# A minibinder against a Neisseria TPR repeat protein

The surface that this binder covered on its target, a TPR repeat protein from Neisseria, had two parts: a loop with a nearby tyrosine, and a helical patch mixing lysines with hydrophobic side chains. All structures and binding outcomes here were predicted by computer, and none was measured in an assay.

Target sequence: MKVLRWLAAPSCAIVLALSACANVQPGTYQQAKEAYSKGQYEEAHKIMKALAEQGDANAQNQLGMMFSDGISRSSDYAQAKQWWEKAAAQNHVNAIYHLGLLYENGWGVRPDYAMAVEWYTKAAELGQVNAMVNLAALYESGKGVKRNHRKAAEWYEQAAEKGEVESQFKIGMMYLNGTGVKRNQAKAKHWLAKAAEQGDVKAASVLKKKRM

Starting binder: DDDDDDKEEREKLIKDLKEMLEKLKEEIEEEIKELEKLIKEFVNAIKDPKATKVYIRFLYYRIKKQYKIILKALDDYNFVLKDLEEEEEELKQ

In silico complex, binder last:
């Protein structure tokens, strides 16, 4: 009697357990993003975590951001770092960029500009525009790397080619002054005009002052 | 002669720079009013026993973001102001 009920119950329990596993199928990445934008932070976190544990690099990156931002929860930079590292191991460009930010700002780690340069270089080589900007600034200031205006100009110009307005102003000024590049007024006008067209007030002022 | 034409052009540039500064000042004043509103909301939220930790942290995030917007606008203002001061000094010569 007891053995027969036990055998029947485990069989039913196995079916219910399999159904429960199926019922916890994660939502889509887009559903989690939408939930987050609506302030449904617990739902968004649940979905993102499930996707991240399944190896979804976009979800791993986003989960790292959610741990770091302090909005839905108190900031947990140790968990943010772990999730970003998993995404970065899959060449997720924005996760690589966020690791650069983590080391530059000392989020849950000691600030380390040399490590920030390494992470930003990887992200910039994969086309991450914000990493190009931050890497150029580190070369310009000599933080974590030997100061190098030529390399700063190269990265600013690549970011500028992708439409990044602050870099358009920066490389425009660098051509105007001959900083890290040979002085070139035509290239300076080209980049300053592009920055001004995007609403950069400094570029507009320089164009007016220089009558370019 | 040519000095009079240069003076006229410089006076026009000075007018343009002053107009840019006035627009930037108006923008900065608006952004400061928004920051003041956010700070008041934040202070009221910490005193409100019904306010959630999530809401309070969200207000703090908005305050930080608004502060960065103001710093950028102030940097722009100071850049244009320096240009204006240089042009005004040249006009005196």
């Amino acid at each position: 009697m007891k053995v027969l009920r036990w055998l029947a119950a485990p069989s039913c329990a196995i079916v219910l357990a399999l159904s429960a596993c199926a019922n916890v199928q994660p939502g889509t990445y887009q559903q989690a993003k939408e939930a987050y934008s609506k302030g449904q932070y617990e739902e968004a976190h649940k979905i993102m975590k499930a996707l991240a544990e399944q190896g979804d690099a976009n979800a791993q990156n986003q989960l790292g951001m959610m741990f770091s931002d302090g909005i839905s929860r108190s900031s947990d930079y140790a968990q943010a770092k772990q999730w970003w590292e998993k995404a970065a191991a899959q060449n997720h460009v924005n996760a690589i960029y966020h690791l650069g930010l983590l080391y530059e700002n000392g989020w849950g780690v000691r600030p380390d500009y040399a490590m920030a340069v390494e992470w930003y270089t990887k992200a910039a080589e994969l086309g991450q525009v914000n990493a190009m900007v931050n890497l150029a600034a580190l070369y310009e200031s000599g933080k974590g790397v030997k100061r190098n205006h030529r390399k700063a100009a190269e990265w600013y110009e690549q970011a500028a080619e992708k439409g990044e307005v602050e870099s358009q102003f920066k490389i425009g000024m660098m051509y105007l002054n001959g900083t890290g590049v040979k002085r070139n007024q035509a290239k300076a006008k080209h980049w300053l005009a592009k920055a001004a067209e995007q609403g950069d007030v400094k570029a507009a002022s320089v164009l007016k002052k220089k009558r370019m | 002669d040519d000095d009079d034409d240069d003076k006229e052009e410089r006076e026009k540039l000075i007018k343009d720079l002053k107009e840019m500064l006035e627009k930037l000042k108006e923008e900065i004043e608006e952004e400061i009013k928004e920051l003041e509103k956010l700070i008041k909301e934040f202070v009221n939220a910490i005193k409100d026993p019904k306010a959630t930790k999530v809401y309070i942290r969200f207000l703090y995030y908005r305050i930080k973001k608004q502060y960065k917007i103001i710093l950028k606008a102030l940097d722009d203002y100071n850049f244009v102001l320096k240009d204006l001061e240089e042009e005004e000094e040249e006009l005196k010569q």

Binder helix 1 lay along target residues V201 to R211. Helix 2 reached from the target's Y41 and G70–S74 loop to its F169 and K202–K209 stretch. Each candidate was built on, and compared with, the current lead, the best design so far. Substitutions always refer to the binder.

## E9D and D75P

With E9D and D75P, predicted affinity slipped. In helix 1, D9 kept the salt bridge to target R211, but in helix 2, P75 gave up the one to target K202. Proline also strains the middle of a helix, so either effect may have contributed.

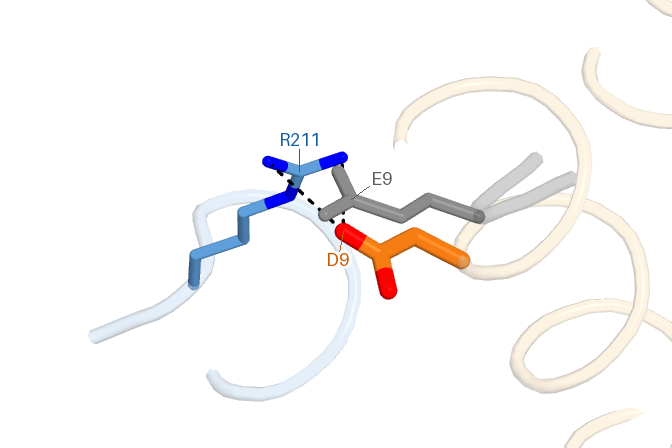
E9D is shown beside target R211, with the old side chain gray, the new one orange and target residues blue. Each close-up shows one of several predicted models, with close polar atoms joined by dashes; some don't hold up in repeat predictions, and the text doesn't count them.

## M20Q, F79K and E87R

M20Q, F79K and E87R greatly hindered predicted binding, and the complex could not be modelled reliably. In helix 1, M20 had rested against target A204, S205 and K208. In helix 2, F79 had covered target F169, K202 and V206, while E87 grazed K209. Trading greasy side chains for polar ones and bringing positive charge toward lysines were plausible causes.

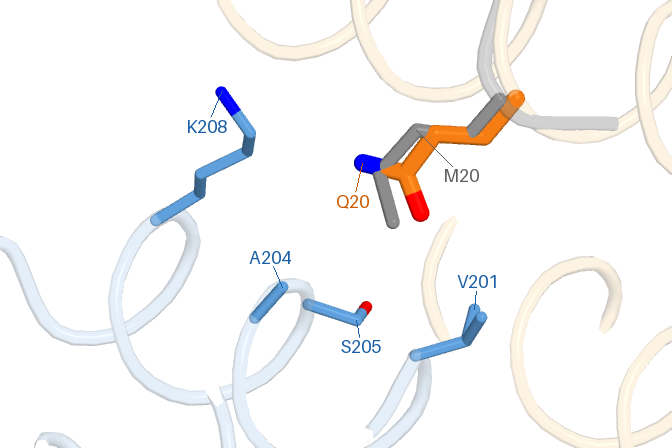
M20Q is laid onto the earlier design's pose, near target V201, A204, S205 and K208.

## V54P and F58L

The V54P, F58L candidate was a stronger predicted binder and became the current lead. Both helix 2 positions kept their partners: P54 met target Y41 and S72, and L58 met I71. Proline often sits well against aromatic rings, and leucine against isoleucine, but the unchanged contacts did not explain the improvement.

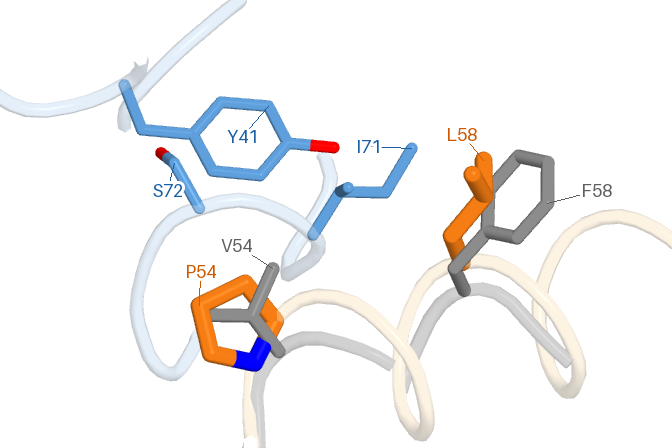
V54P and F58L are shown with target Y41, I71 and S72.

## L17F and E86D

L17F with E86D was a predicted gain, and both were carried forward. In helix 1, L17 had only brushed target S205, whereas F17 lay against S205, K208 and K209. In helix 2, D86 retained the K209 salt bridge. The ring probably suited the hydrocarbon stems of the lysines, although binder L13 and M20 lost some contact and neither substitution was tested alone.

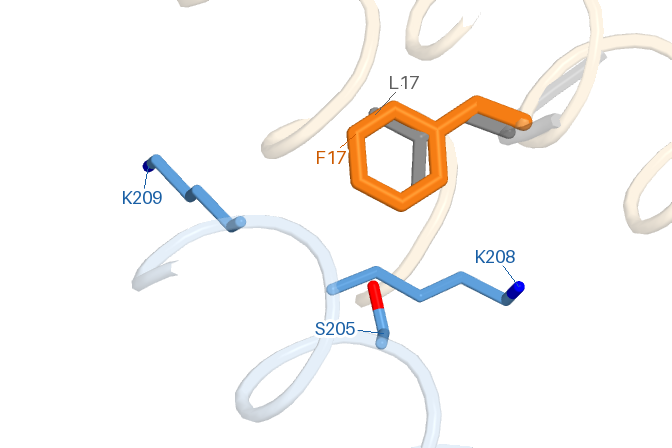
L17F is shown with target S205, K208 and K209.

## M20N and R57I

M20N and R57I were expected to weaken binding. The shorter, polar N20 in helix 1 left target S205 and K208 and only skimmed V201. In helix 2, I57 held target G70 and I71 but lost R73. A new hydrogen bond from binder Y61 to the target's D69 backbone apparently did not compensate.

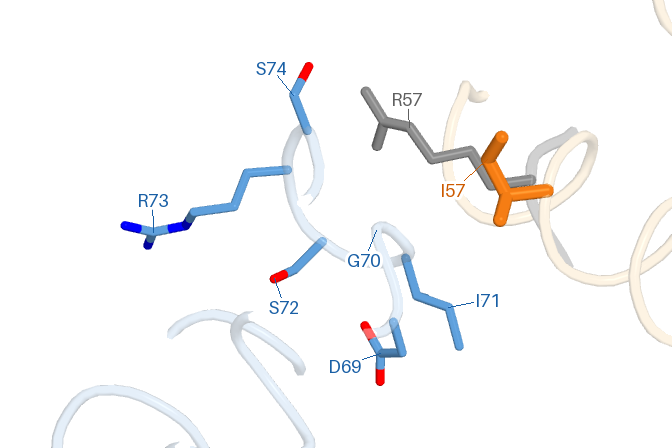
R57I is shown beside target residues D69 to S74.

## L13V, K25R and Y61K

With L13V, K25R and Y61K, predicted affinity climbed, making this the current lead. In helix 1, V13 kept target K208 and added R211, while position 25 stayed off the interface. In helix 2, K61 met target I71 as the tyrosine had. Binder D16 also gained contact with K208, and E87 a salt bridge to R211. A closer fit to these basic residues may have helped, but no single substitution could be credited.

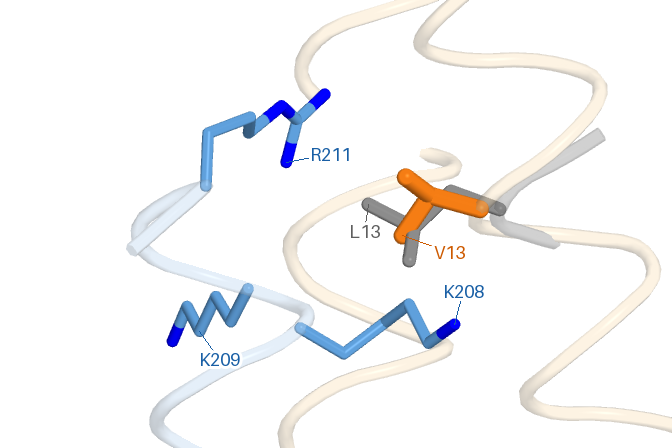
L13V is shown with target K208, K209 and R211.

## F17Y, D76F and D86E

F17Y, D76F and D86E severely hindered predicted binding, leaving the binder's placement uncertain. Helix 1 gained a hydroxyl where F17 had met target S205, K208 and K209, and helix 2 a bulky ring where D76 had met V201. Crowding was a possible cause. Glutamate at 86 was less suspect, having bridged to target K209 in earlier designs.

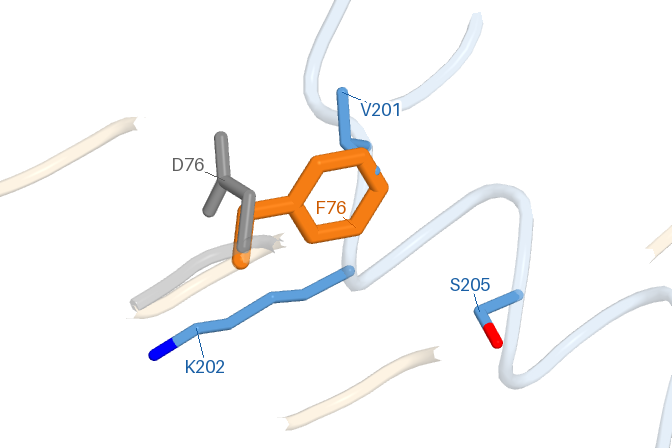
D76F is laid onto the earlier design's pose, near target V201, K202 and S205.

## L24I, R57Y and F79Y

The L24I, R57Y, F79Y candidate was a weaker predicted binder. In helix 1, I24 nearly lost target V201. In helix 2, Y57 lacked arginine's contact with target R73 and its hydrogen bond to the I71 backbone. Y79 kept target K202, S205 and V206 but lost F169, perhaps because its hydroxyl suited that hydrophobic spot poorly.

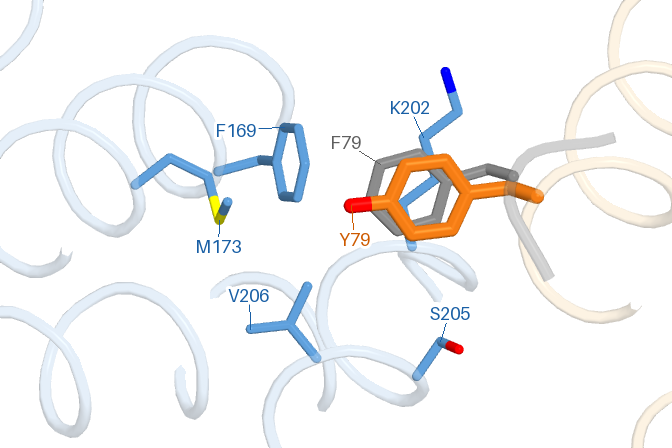
F79Y is shown with target F169, M173, K202, S205 and V206.

## P54G, V80I and D86N

P54G, V80I and D86N, all in helix 2, were a large loss for predicted binding. Lacking a side chain, G54 let go of target Y41 and S72, and uncharged N86 lost the K209 salt bridge. These losses probably outweighed the firmer contact of I80 with target V201 and S205.

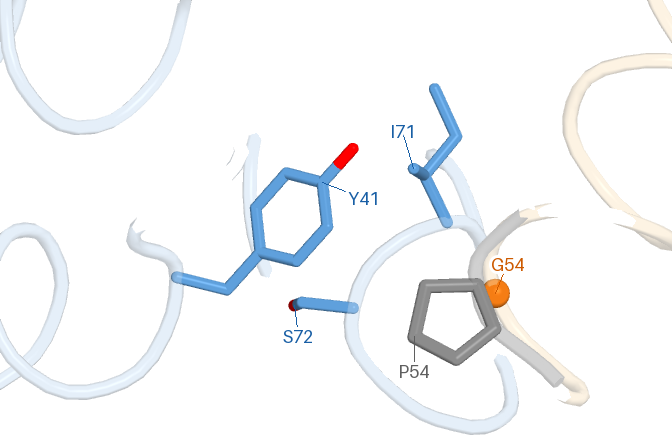
P54G is shown with target Y41, I71 and S72.

## D16L and E87D

D16L and E87D were expected to make binding much weaker. In helix 1, L16 still touched target K208 but could not form aspartate's salt bridge. In helix 2, D87 kept its charge yet lost the bridge to target R211, probably because it was too short to reach.

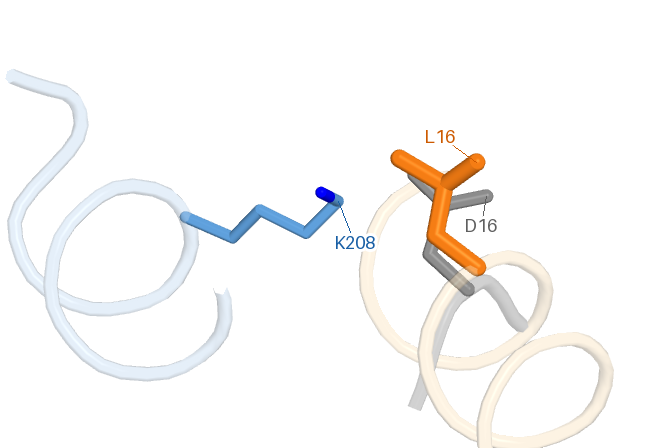
D16L is shown beside target K208.

## V13T and D75W

With V13T and D75W, modelled affinity fell. In helix 1, the more polar T13 kept target K208 but lost R211. In helix 2, W75 replaced a salt bridge to target K202 with a glancing contact, suggesting that bulk was no substitute for charge there.

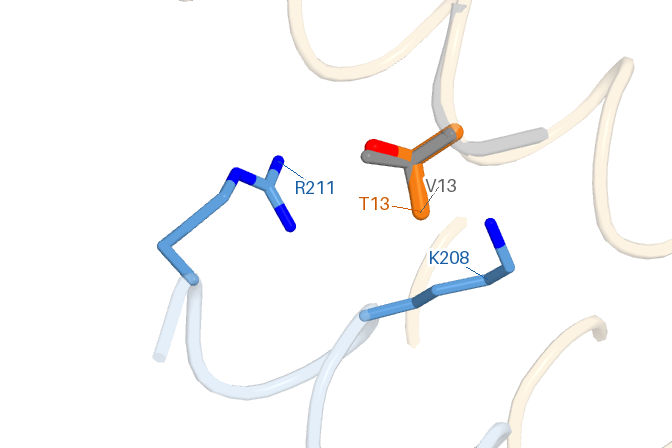
V13T is shown with target K208 and R211.

## L58N and F79M

L58N and F79M, both in helix 2, greatly hindered predicted binding. Polar N58 scarcely reached target I71. M79 kept K202 but lost target F169, S205 and V206, suggesting that a flexible chain could not cover the patch as a flat ring had.

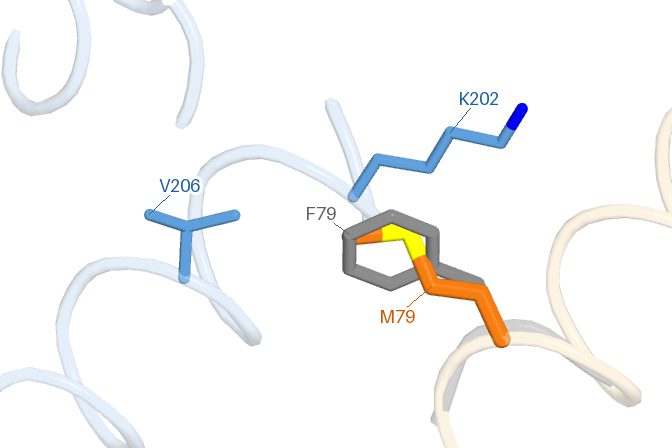
F79M is shown near target K202 and V206, with the old binder laid onto the new pose.

## V13A and R57M

The V13A, R57M candidate was about equal in predicted binding, and the current lead stayed. A13 in helix 1 only brushed target K208 and R211. M57 in helix 2 lost the backbone hydrogen bond and most contact with the target loop, while binder P54 traded target S72 for I71. The thinner contacts did not explain the tie.

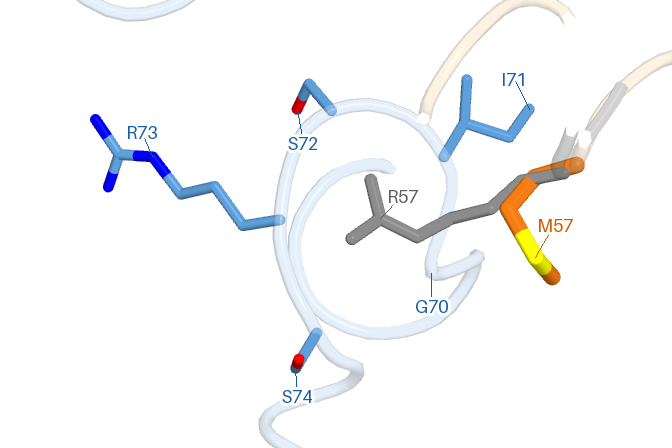
R57M is shown beside target residues G70 to S74.

## E9D and V80T

E9D with V80T was a loss for predicted binding. In helix 1, D9 formed a salt bridge with target R211, which E9 had only grazed in the current lead. In helix 2, T80 stayed at the fringe of target V201 and S205. The contacts did not account for the decline, though a new salt bridge evidently guaranteed nothing.

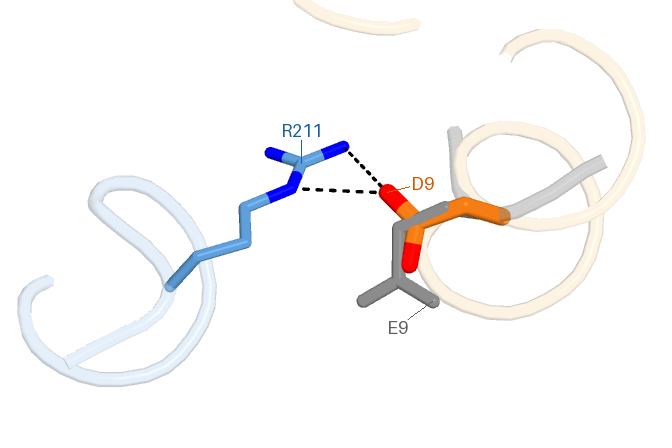
E9D is shown beside target R211.

## F17V, L24K and D76S

F17V, L24K and D76S were expected to weaken binding sharply. In helix 1, the small V17 lost most of the ring's contact with the target, and K24 put a charge against hydrophobic V201. In helix 2, S76 shifted from target V201 to K202. Binder D75 and E87 lost their salt bridges, and new ones elsewhere apparently could not offset the poorer fit.

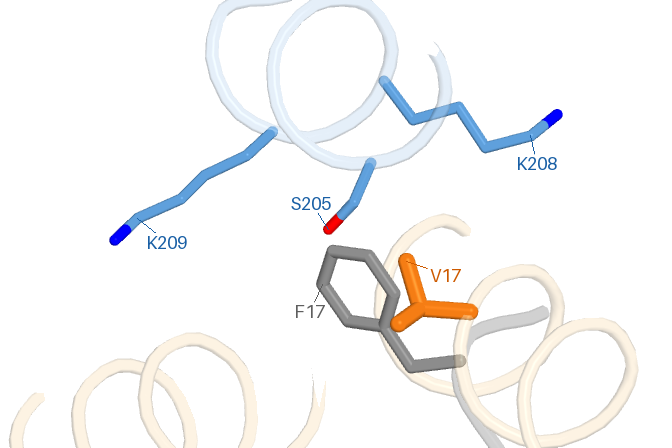
F17V is shown with target S205, K208 and K209.

## R57D, D76M and D83Q

With R57D, D76M and D83Q in helix 2, predicted affinity dropped steeply. The short, acidic D57 nearly left the target loop, and binder L58 lost target I71. M76 still met target V201. Q83 kept the hydrogen bond to target S205 but lacked the charge to bridge to K209. Both ends of the helix thus seemed to loosen.

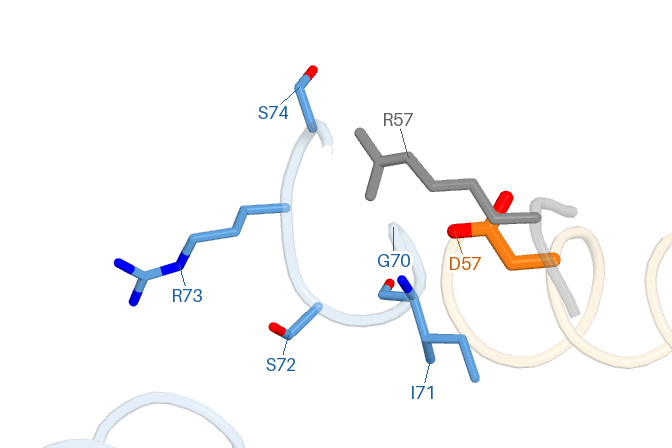
R57D is shown beside target residues G70 to S74.

## The final design

The best design carried L13V, L17F, K25R, V54P, F58L, Y61K and E86D. It had a confidently modelled interface and far better predicted binding than the start.

Final binder: DDDDDDKEEREKVIKDFKEMLEKLREEIEEEIKELEKLIKEFVNAIKDPKATKPYIRLLYKRIKKQYKIILKALDDYNFVLKDLEDEEEELKQ

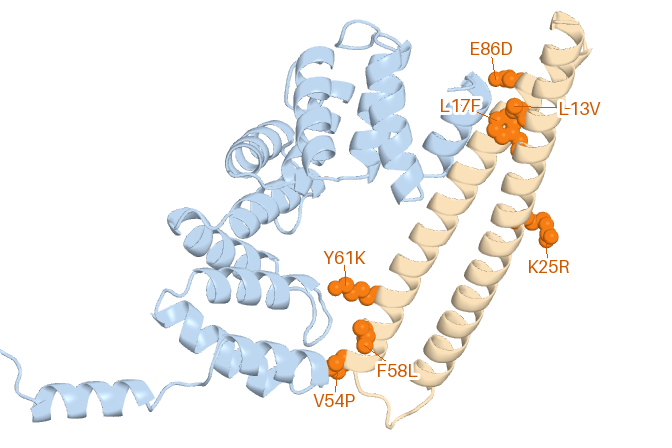
The whole final complex is shown with the target pale blue, the binder pale orange and side chains that differ from the start as orange spheres.

## What the target wants

Because substitutions came in groups, preferences at single positions remained inferences. On the helical patch, the predictions favored phenylalanine at binder position 79, against target F169 and V206, and at 17, against S205 and the lysine stems. Hydrophobic M20 and L24 extended that cover. Around them, the favored binder residues were acidic: D16 for target K208, D75 for K202, D83 and D86 for K209, and the longer E87 for R211.

At the other end, the predictions favored binder P54 against target Y41 and L58 against I71. Binder R57 gripped the loop, although it and V13 could be replaced together without a predicted cost.

The predictions argued against shrinking the phenylalanines or adding hydroxyls to them, placing polar side chains at the hydrophobic contacts, and neutralizing the acids paired with the target's lysines.